The target is an NmrA-like family protein.

Target sequence: MENVLLPTSGIAGGKLYDPTPAHLKVPYIATWDIGTFAVKAFEDPAAFIGKTLDLAGDQLTASEIAAKIGNKLQKSITHVQVPITVLTEQSPLLGELFSHLNAQGYPQVDIAALKTIHPGLLSFSEWLETTQVIPV

Starting minibinder: QSFVLGVRLTFTEEALAADDPEEVLEAILRGYGLPPELVRNDPRFREIVAGAFEVMREHLRRRAAR

Predicted structure:
């Protein structure tokens, strides 16, 4: 049920199950884009040493994700928040992670600045256009 | 490739001096405000970085072939 990466479980039944509150914006990134930033730092350490970067290609609420998936699949997808207690039963680490993040929120990621470094950084919509896999 | 929870990268001189790209990535990858050990030891976070490792390996293979 849980997918800490991208909350796509339940899509076959018209539901997006996710432990985050519906209005909380969550940063997401394509896994290849993480590797690209690592490579850039390896190629030019002087430009990156001493810095901390928050990475995202898009920052979205669960409702926005559900709407975008629904538009691609031409079906109604409704966000359903999973209680932390349910998540904790499956994985204490995930329960702790999302309890902390739901309470503290996420940094606002400066995606425009990241695109200056990596122009090919994928938004969620762009990733959806290229992916063959929407879990059902 | 997957679309995953955003990550925080912290770049240190020690991490970027490593000779092994997998060591570099493991050293710089962070979760938001979580201890690095929690992030590295979670099997799902290790899967998140798998695609990132492949991009880094491919890049380094191409550099070695020049």
């Amino acid at each position: 049920m849980e997918n800490v990466l991208l909350p796509t479980s339940g899509i076959a039944g018209g539901k997006l199950y996710d432990p985050t509150p519906a209005h909380l914006k969550v940063p997401y990134i394509a896994t290849w884009d993480i590797g690209t930033f690592a490579v850039k730092a390896f190629e030019d350490p002087a430009a990156f040493i001493g810095k901390t970067l928050d990475l995202a290609g898009d920052q979205l609420t669960a409702s926005e994700i559900a709407a975008k998936i629904g538009n691609k699949l031409q079906k109604s997808i409704t966000h359903v928040q999973v209680p932390i207690t349910v998540l904790t039963e499956q994985s204490p680490l995930l329960g702790e992670l999302f309890s902390h993040l739901n309470a503290q929120g996420y940094p606002q990621v400066d995606i425009a600045a990241l695109k200056t470094i990596h122009p090919g950084l994928l938004s969620f919509s762009e990733w959806l256009e290229t992916t063959q896999v929407i879990p059902v | 490739q997957s679309f995953v929870l955003g990550v925080r990268l912290t770049f240190t001189e020690e991490a970027l001096a490593a000779d092994d790209p997998e060591e570099v990535l493991e050293a710089i990858l962070r979760g938001y405000g979580l201890p690095p050990e929690l992030v590295r030891n979670d099997p799902r976070f290790r899967e998140i970085v798998a695609g990132a490792f492949e991009v880094m390996r491919e890049h380094l293979r191409r550099r070695a072939a020049r």

Every structure and binding outcome here comes from a computed prediction, not a measurement.

Q: Binder F3, in the first strand, lies against target Y28, I29, A30, D58, S123, F124 and W127. Is F3P predicted to weaken or strengthen binding?

A: Weaken, so the starting design stays. P3 touches target L6 and W127 and makes a backbone hydrogen bond with L6. Proline is probably too small to cover the largely aromatic patch that phenylalanine fills.

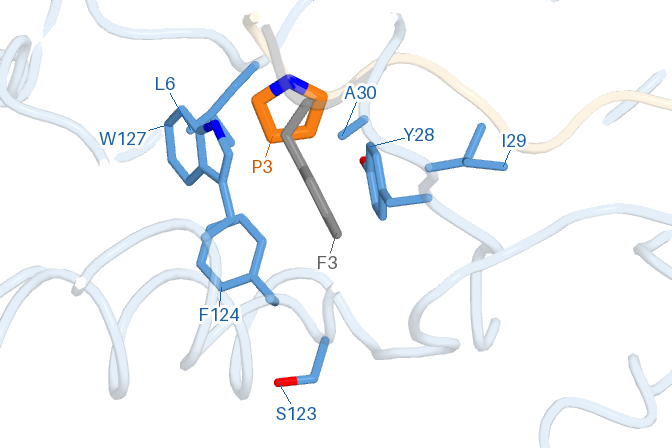
F3P beside target Y28, F124 and W127, with the old side chain gray, the new one orange and target residues blue. These views use one predicted model apiece and draw its polar contacts as dashes; a bond that most other predictions lack is treated as absent in the text.

Q: Binder T10, in the second strand, hydrogen-bonds to target T52, while binder E58, in the third helix, has no lasting contact. How does predicted binding shift, if at all, with T10E+E58R?

A: It shifts upward, and this variant becomes the running best. E10 rests against target T52, and R58 reaches target W32. Arginine often stacks well on tryptophan, which may help, but the edits' effects cannot be separated.

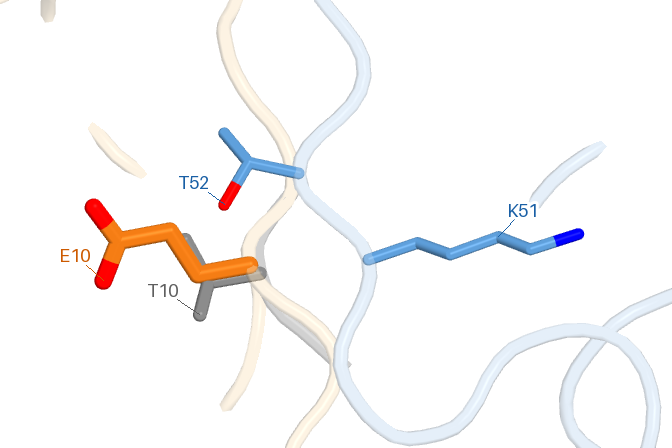
T10E beside target K51 and T52.

Q: Binder I28, in the second helix, touches target A38. Binder A52, in the third, touches target I34 and makes a backbone hydrogen bond with T31. Does I28S+A52L tighten or loosen the modelled complex?

A: It loosens it greatly, and both edits are dropped. S28 loses touch with the target, while L52 still meets I34 but lacks the hydrogen bond. Lost hydrophobic contact at 28, crowding at 52, or both may be responsible.

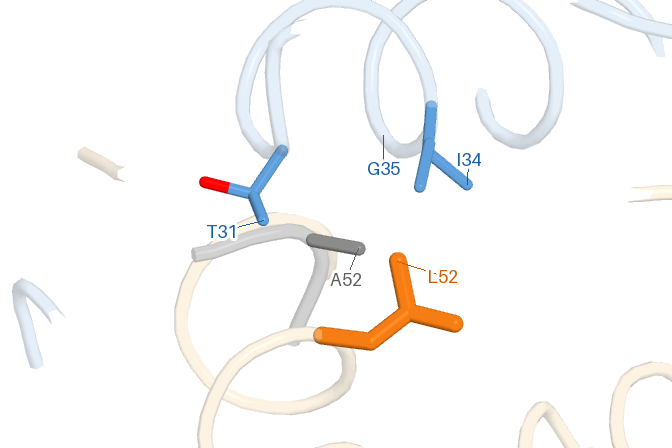
A52L beside target T31, I34 and G35.

Q: Binder L34, in a loop, contacts target L93 and L97. Is L34K predicted to be a stronger binder than the running best, or a weaker one?

A: Neither; it comes out about equal, so L34 stays. K34 retains contact with target L97, suggesting that lysine's long carbon chain can stand in for leucine.

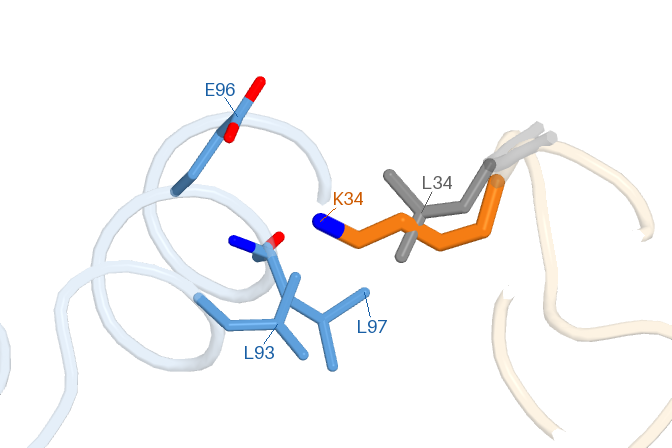
L34K beside target L93, E96 and L97.

Q: Binder E13, in the first helix, leans on target I49. Does E13D weaken or strengthen predicted binding?

A: Neither; it is roughly steady, and E13 is retained. D13 also reaches target I49, so this contact seems to tolerate a shorter acidic side chain.

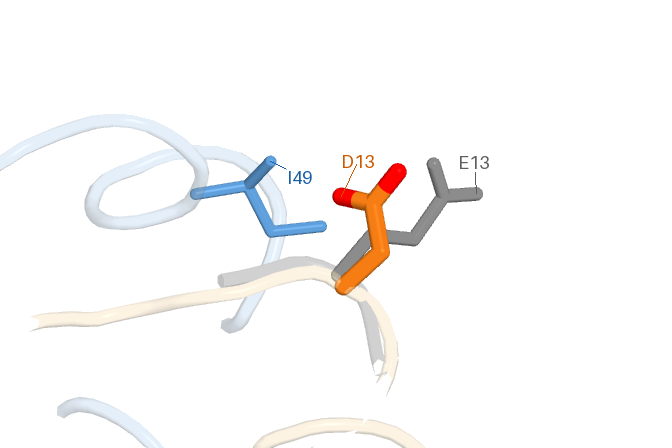
E13D beside target I49.

Q: Binder F11, in the second strand, sits among target A41, F48, K51 and L53, with backbone hydrogen bonds to G50 and K51. How does computed binding shift, if at all, with F11K?

A: It falls sharply, so F11 stays. K11 keeps only the backbone bond to target K51. A charged side chain is probably a poor substitute for a ring in this mostly hydrophobic pocket.

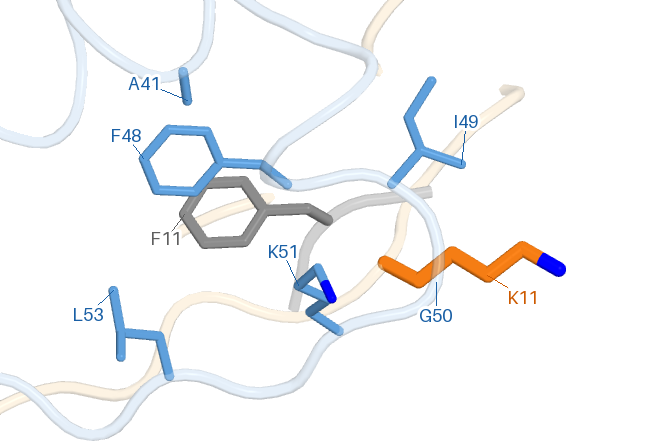
F11K beside target A41, F48, K51 and L53.

Q: Binder L5, in the first strand, touches target F98 and Y106. Binder Y32, in the second helix, touches target P27, D54, L101 and P107. In the model, does L5V+Y32D tighten or loosen the complex?

A: It loosens it, and the variant is set aside. V5 meets target V26 and Y28 instead, and D32 has no stable partner on the target. Losing tyrosine's broad surface is a plausible cost, though the shorter valine may contribute.

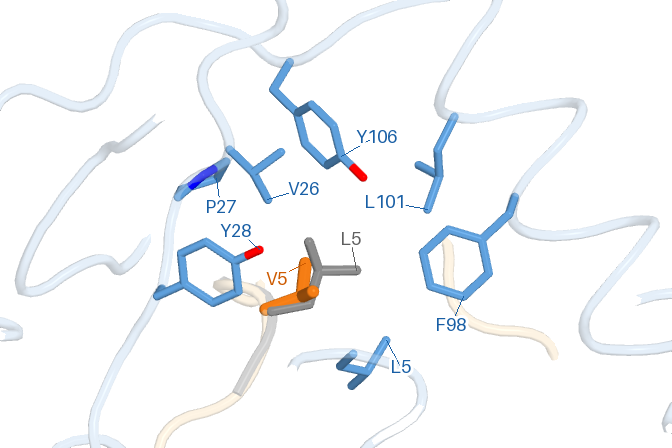
L5V beside target V26, Y28, F98 and Y106.

Q: Binder Q1, at the chain's tip, touches and hydrogen-bonds with target W32 and W127. Binder V39, in a loop, has no consistent contact. Is Q1I+V39L expected to bind more strongly or more weakly than the running best?

A: More weakly in the prediction, so neither edit is kept. I1 still touches target W32 and keeps its backbone bond to W127, but loses the hydrogen bond to W32 and the packing against W127. Binder L39 gains nothing. The losses at position 1 may matter, although that edit is not tested alone.

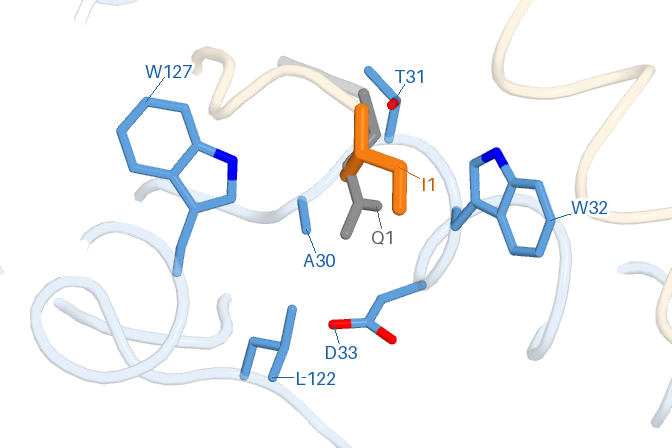
Q1I beside target W32 and W127.

Q: Binder L5 contacts target F98 and Y106, and binder V55, in the third helix, contacts target W32 and G35. Does L5P+V55P weaken or strengthen modelled binding?

A: It strengthens it, and both edits join the running best. P5 nestles against target Y28, F98 and L101, while P55 adds target T36 to the earlier contacts. Proline often disrupts strands and helices, but its compact ring may fit these surfaces. Neither edit can be credited individually.

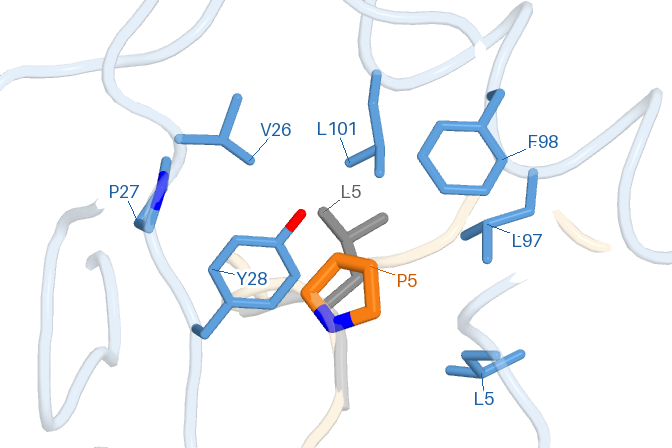
L5P beside target Y28, F98 and L101.

Q: Binder E10 now only grazes target K51 and T52, and binder E47, in the third helix, has no persistent contact. Which way, if any, does predicted binding shift with E10Q+E47R?

A: Downward, leaving the running best unchanged. Q10 lies against target T52, and R47 finds no steady partner. Elsewhere, binder P5 loses target F98 and L101, and binder R8 loses target Q104. Contacts at the edited positions do not explain the decline.

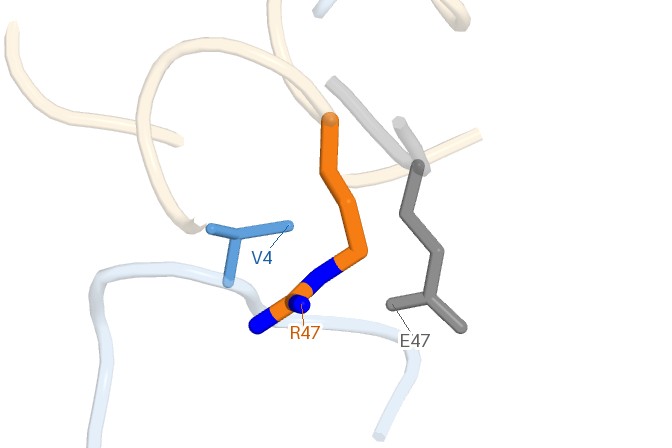
E47R with target V4.

Q: Binder F11 now touches target A41 and makes a backbone bond with G50, while binder D19, in a loop, touches target F42. Does F11Q+D19E tighten or loosen the computed complex?

A: It loosens it, and the edits are discarded. Q11 keeps the backbone bond, hydrogen-bonds to target A41 and touches A41, F48 and I49, but E19 loses target F42. As with lysine, a polar residue may suit the pocket at 11 poorly, even with added contacts, though D19E could share the blame.

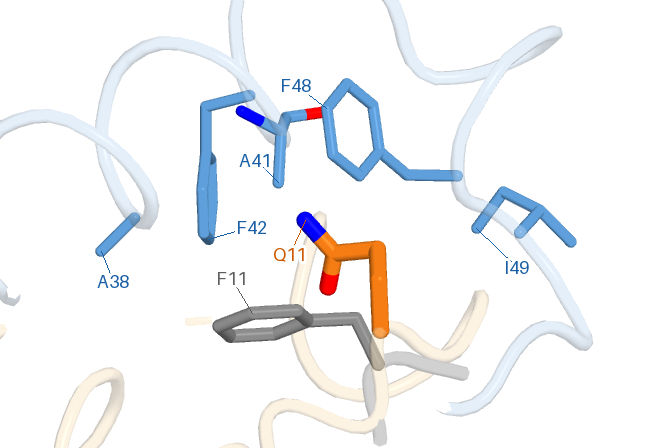
F11Q beside target A41, F48 and I49.

Q: Binder V7, in the second strand, touches target I34 and L55 and pairs with the backbone of L55. Binder L38, in a loop, touches target P92, L93 and E96. Is V7I+L38M a stronger or weaker predicted binder than the running best?

A: A much weaker one in the model, and it is not carried forward. I7 keeps target I34 and the backbone bond but no longer packs against L55, while M38 merely brushes target L93. Both edits preserve hydrophobic character, so shape probably matters at one or both sites.

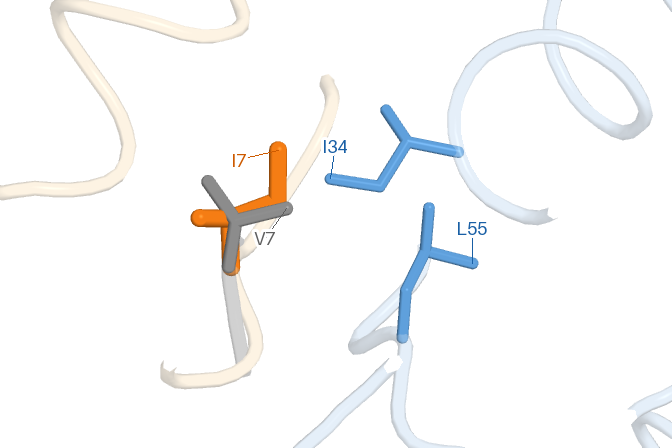
V7I beside target I34 and L55.

Q: Binder L9, in the second strand, touches target L55 and pairs with the backbone of L53. Binder L16, in the first helix, touches target A41, F42, P45, F48 and I49. Is L9F+L16Y predicted to weaken or strengthen binding?

A: Weaken, so both leucines stay. F9 adds target I34, F37 and A38, while Y16 hydrogen-bonds to the backbone of target A41 but loses F48. Binder P5 and R8 also lose contacts, so the bulkier rings may change how the binder sits.

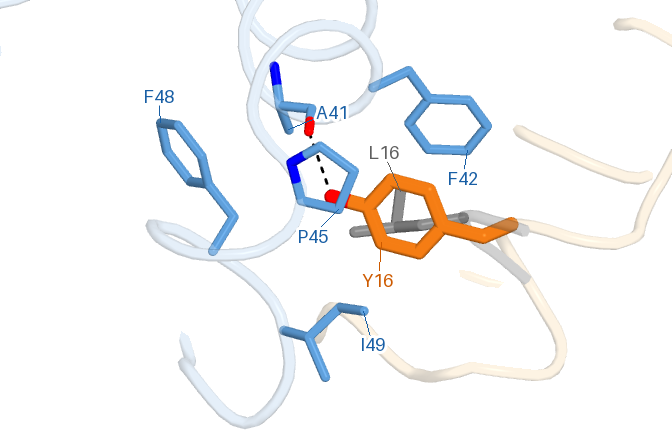
L16Y beside target A41, F42, P45, F48 and I49.

Q: Binder L16 covers that same hydrophobic patch, and binder D19 touches target F42. How does modelled binding shift, if at all, with L16R+D19E?

A: It shifts downward, and the running best stands. R16 retains only target P45, and E19 again loses target F42. Arginine probably suits the patch poorly, but its effect is not isolated from that of D19E.

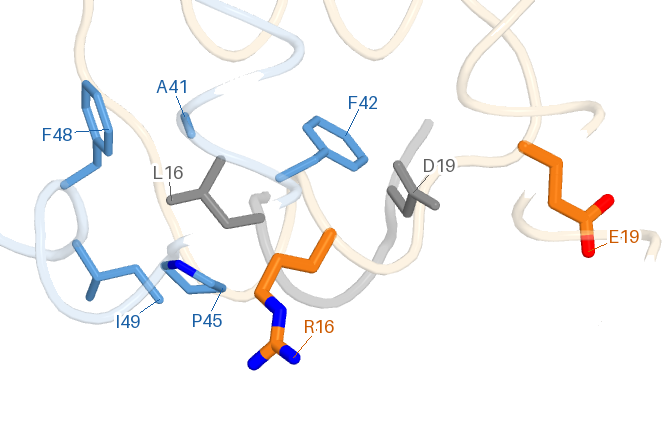
L16R+D19E beside target A41, F42, P45, F48 and I49.

Q: Binder H59, in the third helix, rests on target V39. In the model, does H59Y tighten or loosen the complex?

A: It tightens it greatly and becomes the running best. Y59 keeps target V39 and extends to F42 and E43. The larger aromatic side chain likely covers more of this target helix.

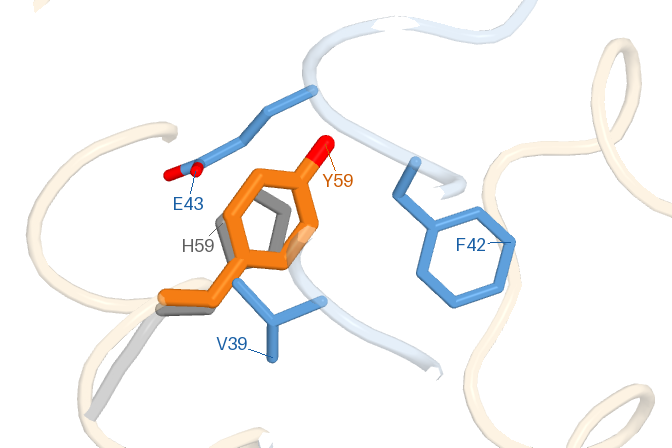
H59Y beside target V39, F42 and E43.

Q: Binder L34 now contacts target L93, E96 and L97 from its loop. Is L34V predicted to be a stronger binder than the running best, or a weaker one?

A: A far weaker one by prediction, so L34 remains. V34 reaches only target L97. Lysine was tolerated in an earlier design with that same lone contact, so contacts alone do not explain this. Valine's short, branched shape may be the problem.

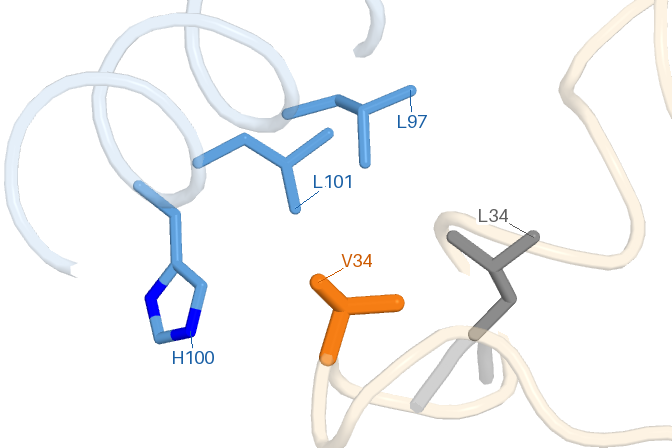
L34V beside target L97, H100 and L101, with the old binder superimposed on the new pose.

The overall best design carries L5P+T10E+V55P+E58R+H59Y. It is predicted to bind far better than the start, with a confidently modelled interface.

Final sequence: QSFVPGVRLEFTEEALAADDPEEVLEAILRGYGLPPELVRNDPRFREIVAGAFEPMRRYLRRRAAR

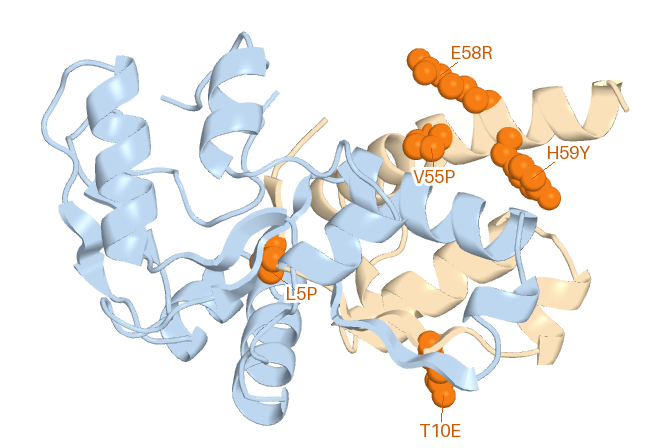
The final complex, with the target pale blue, the binder pale orange and side chains that differ from the start as orange spheres.

The predictions favor a binder whose strands pair with the target's backbone and carry well-fitted hydrophobic side chains: F3 against target Y28, F124 and W127, V7 and L9 against target L55, and F11 against target A41, F48 and L53. Binder L16 covers the patch around target F42, and position 34 accepts leucine or lysine beside target L97.

The clearest predicted gain is tyrosine at binder position 59, spanning target V39, F42 and E43. Prolines at 5 and 55, and glutamate at 10 with arginine at 58, are favored as pairs.

The predictions argue against proline at binder position 3, lysine at 11 and valine at 34. Less certainly, because the edits come in pairs, they discourage polar replacements at 11, 16, 28 and 32, extra bulk at 7, 9 and 52, and replacing binder Q1, D19 or L38.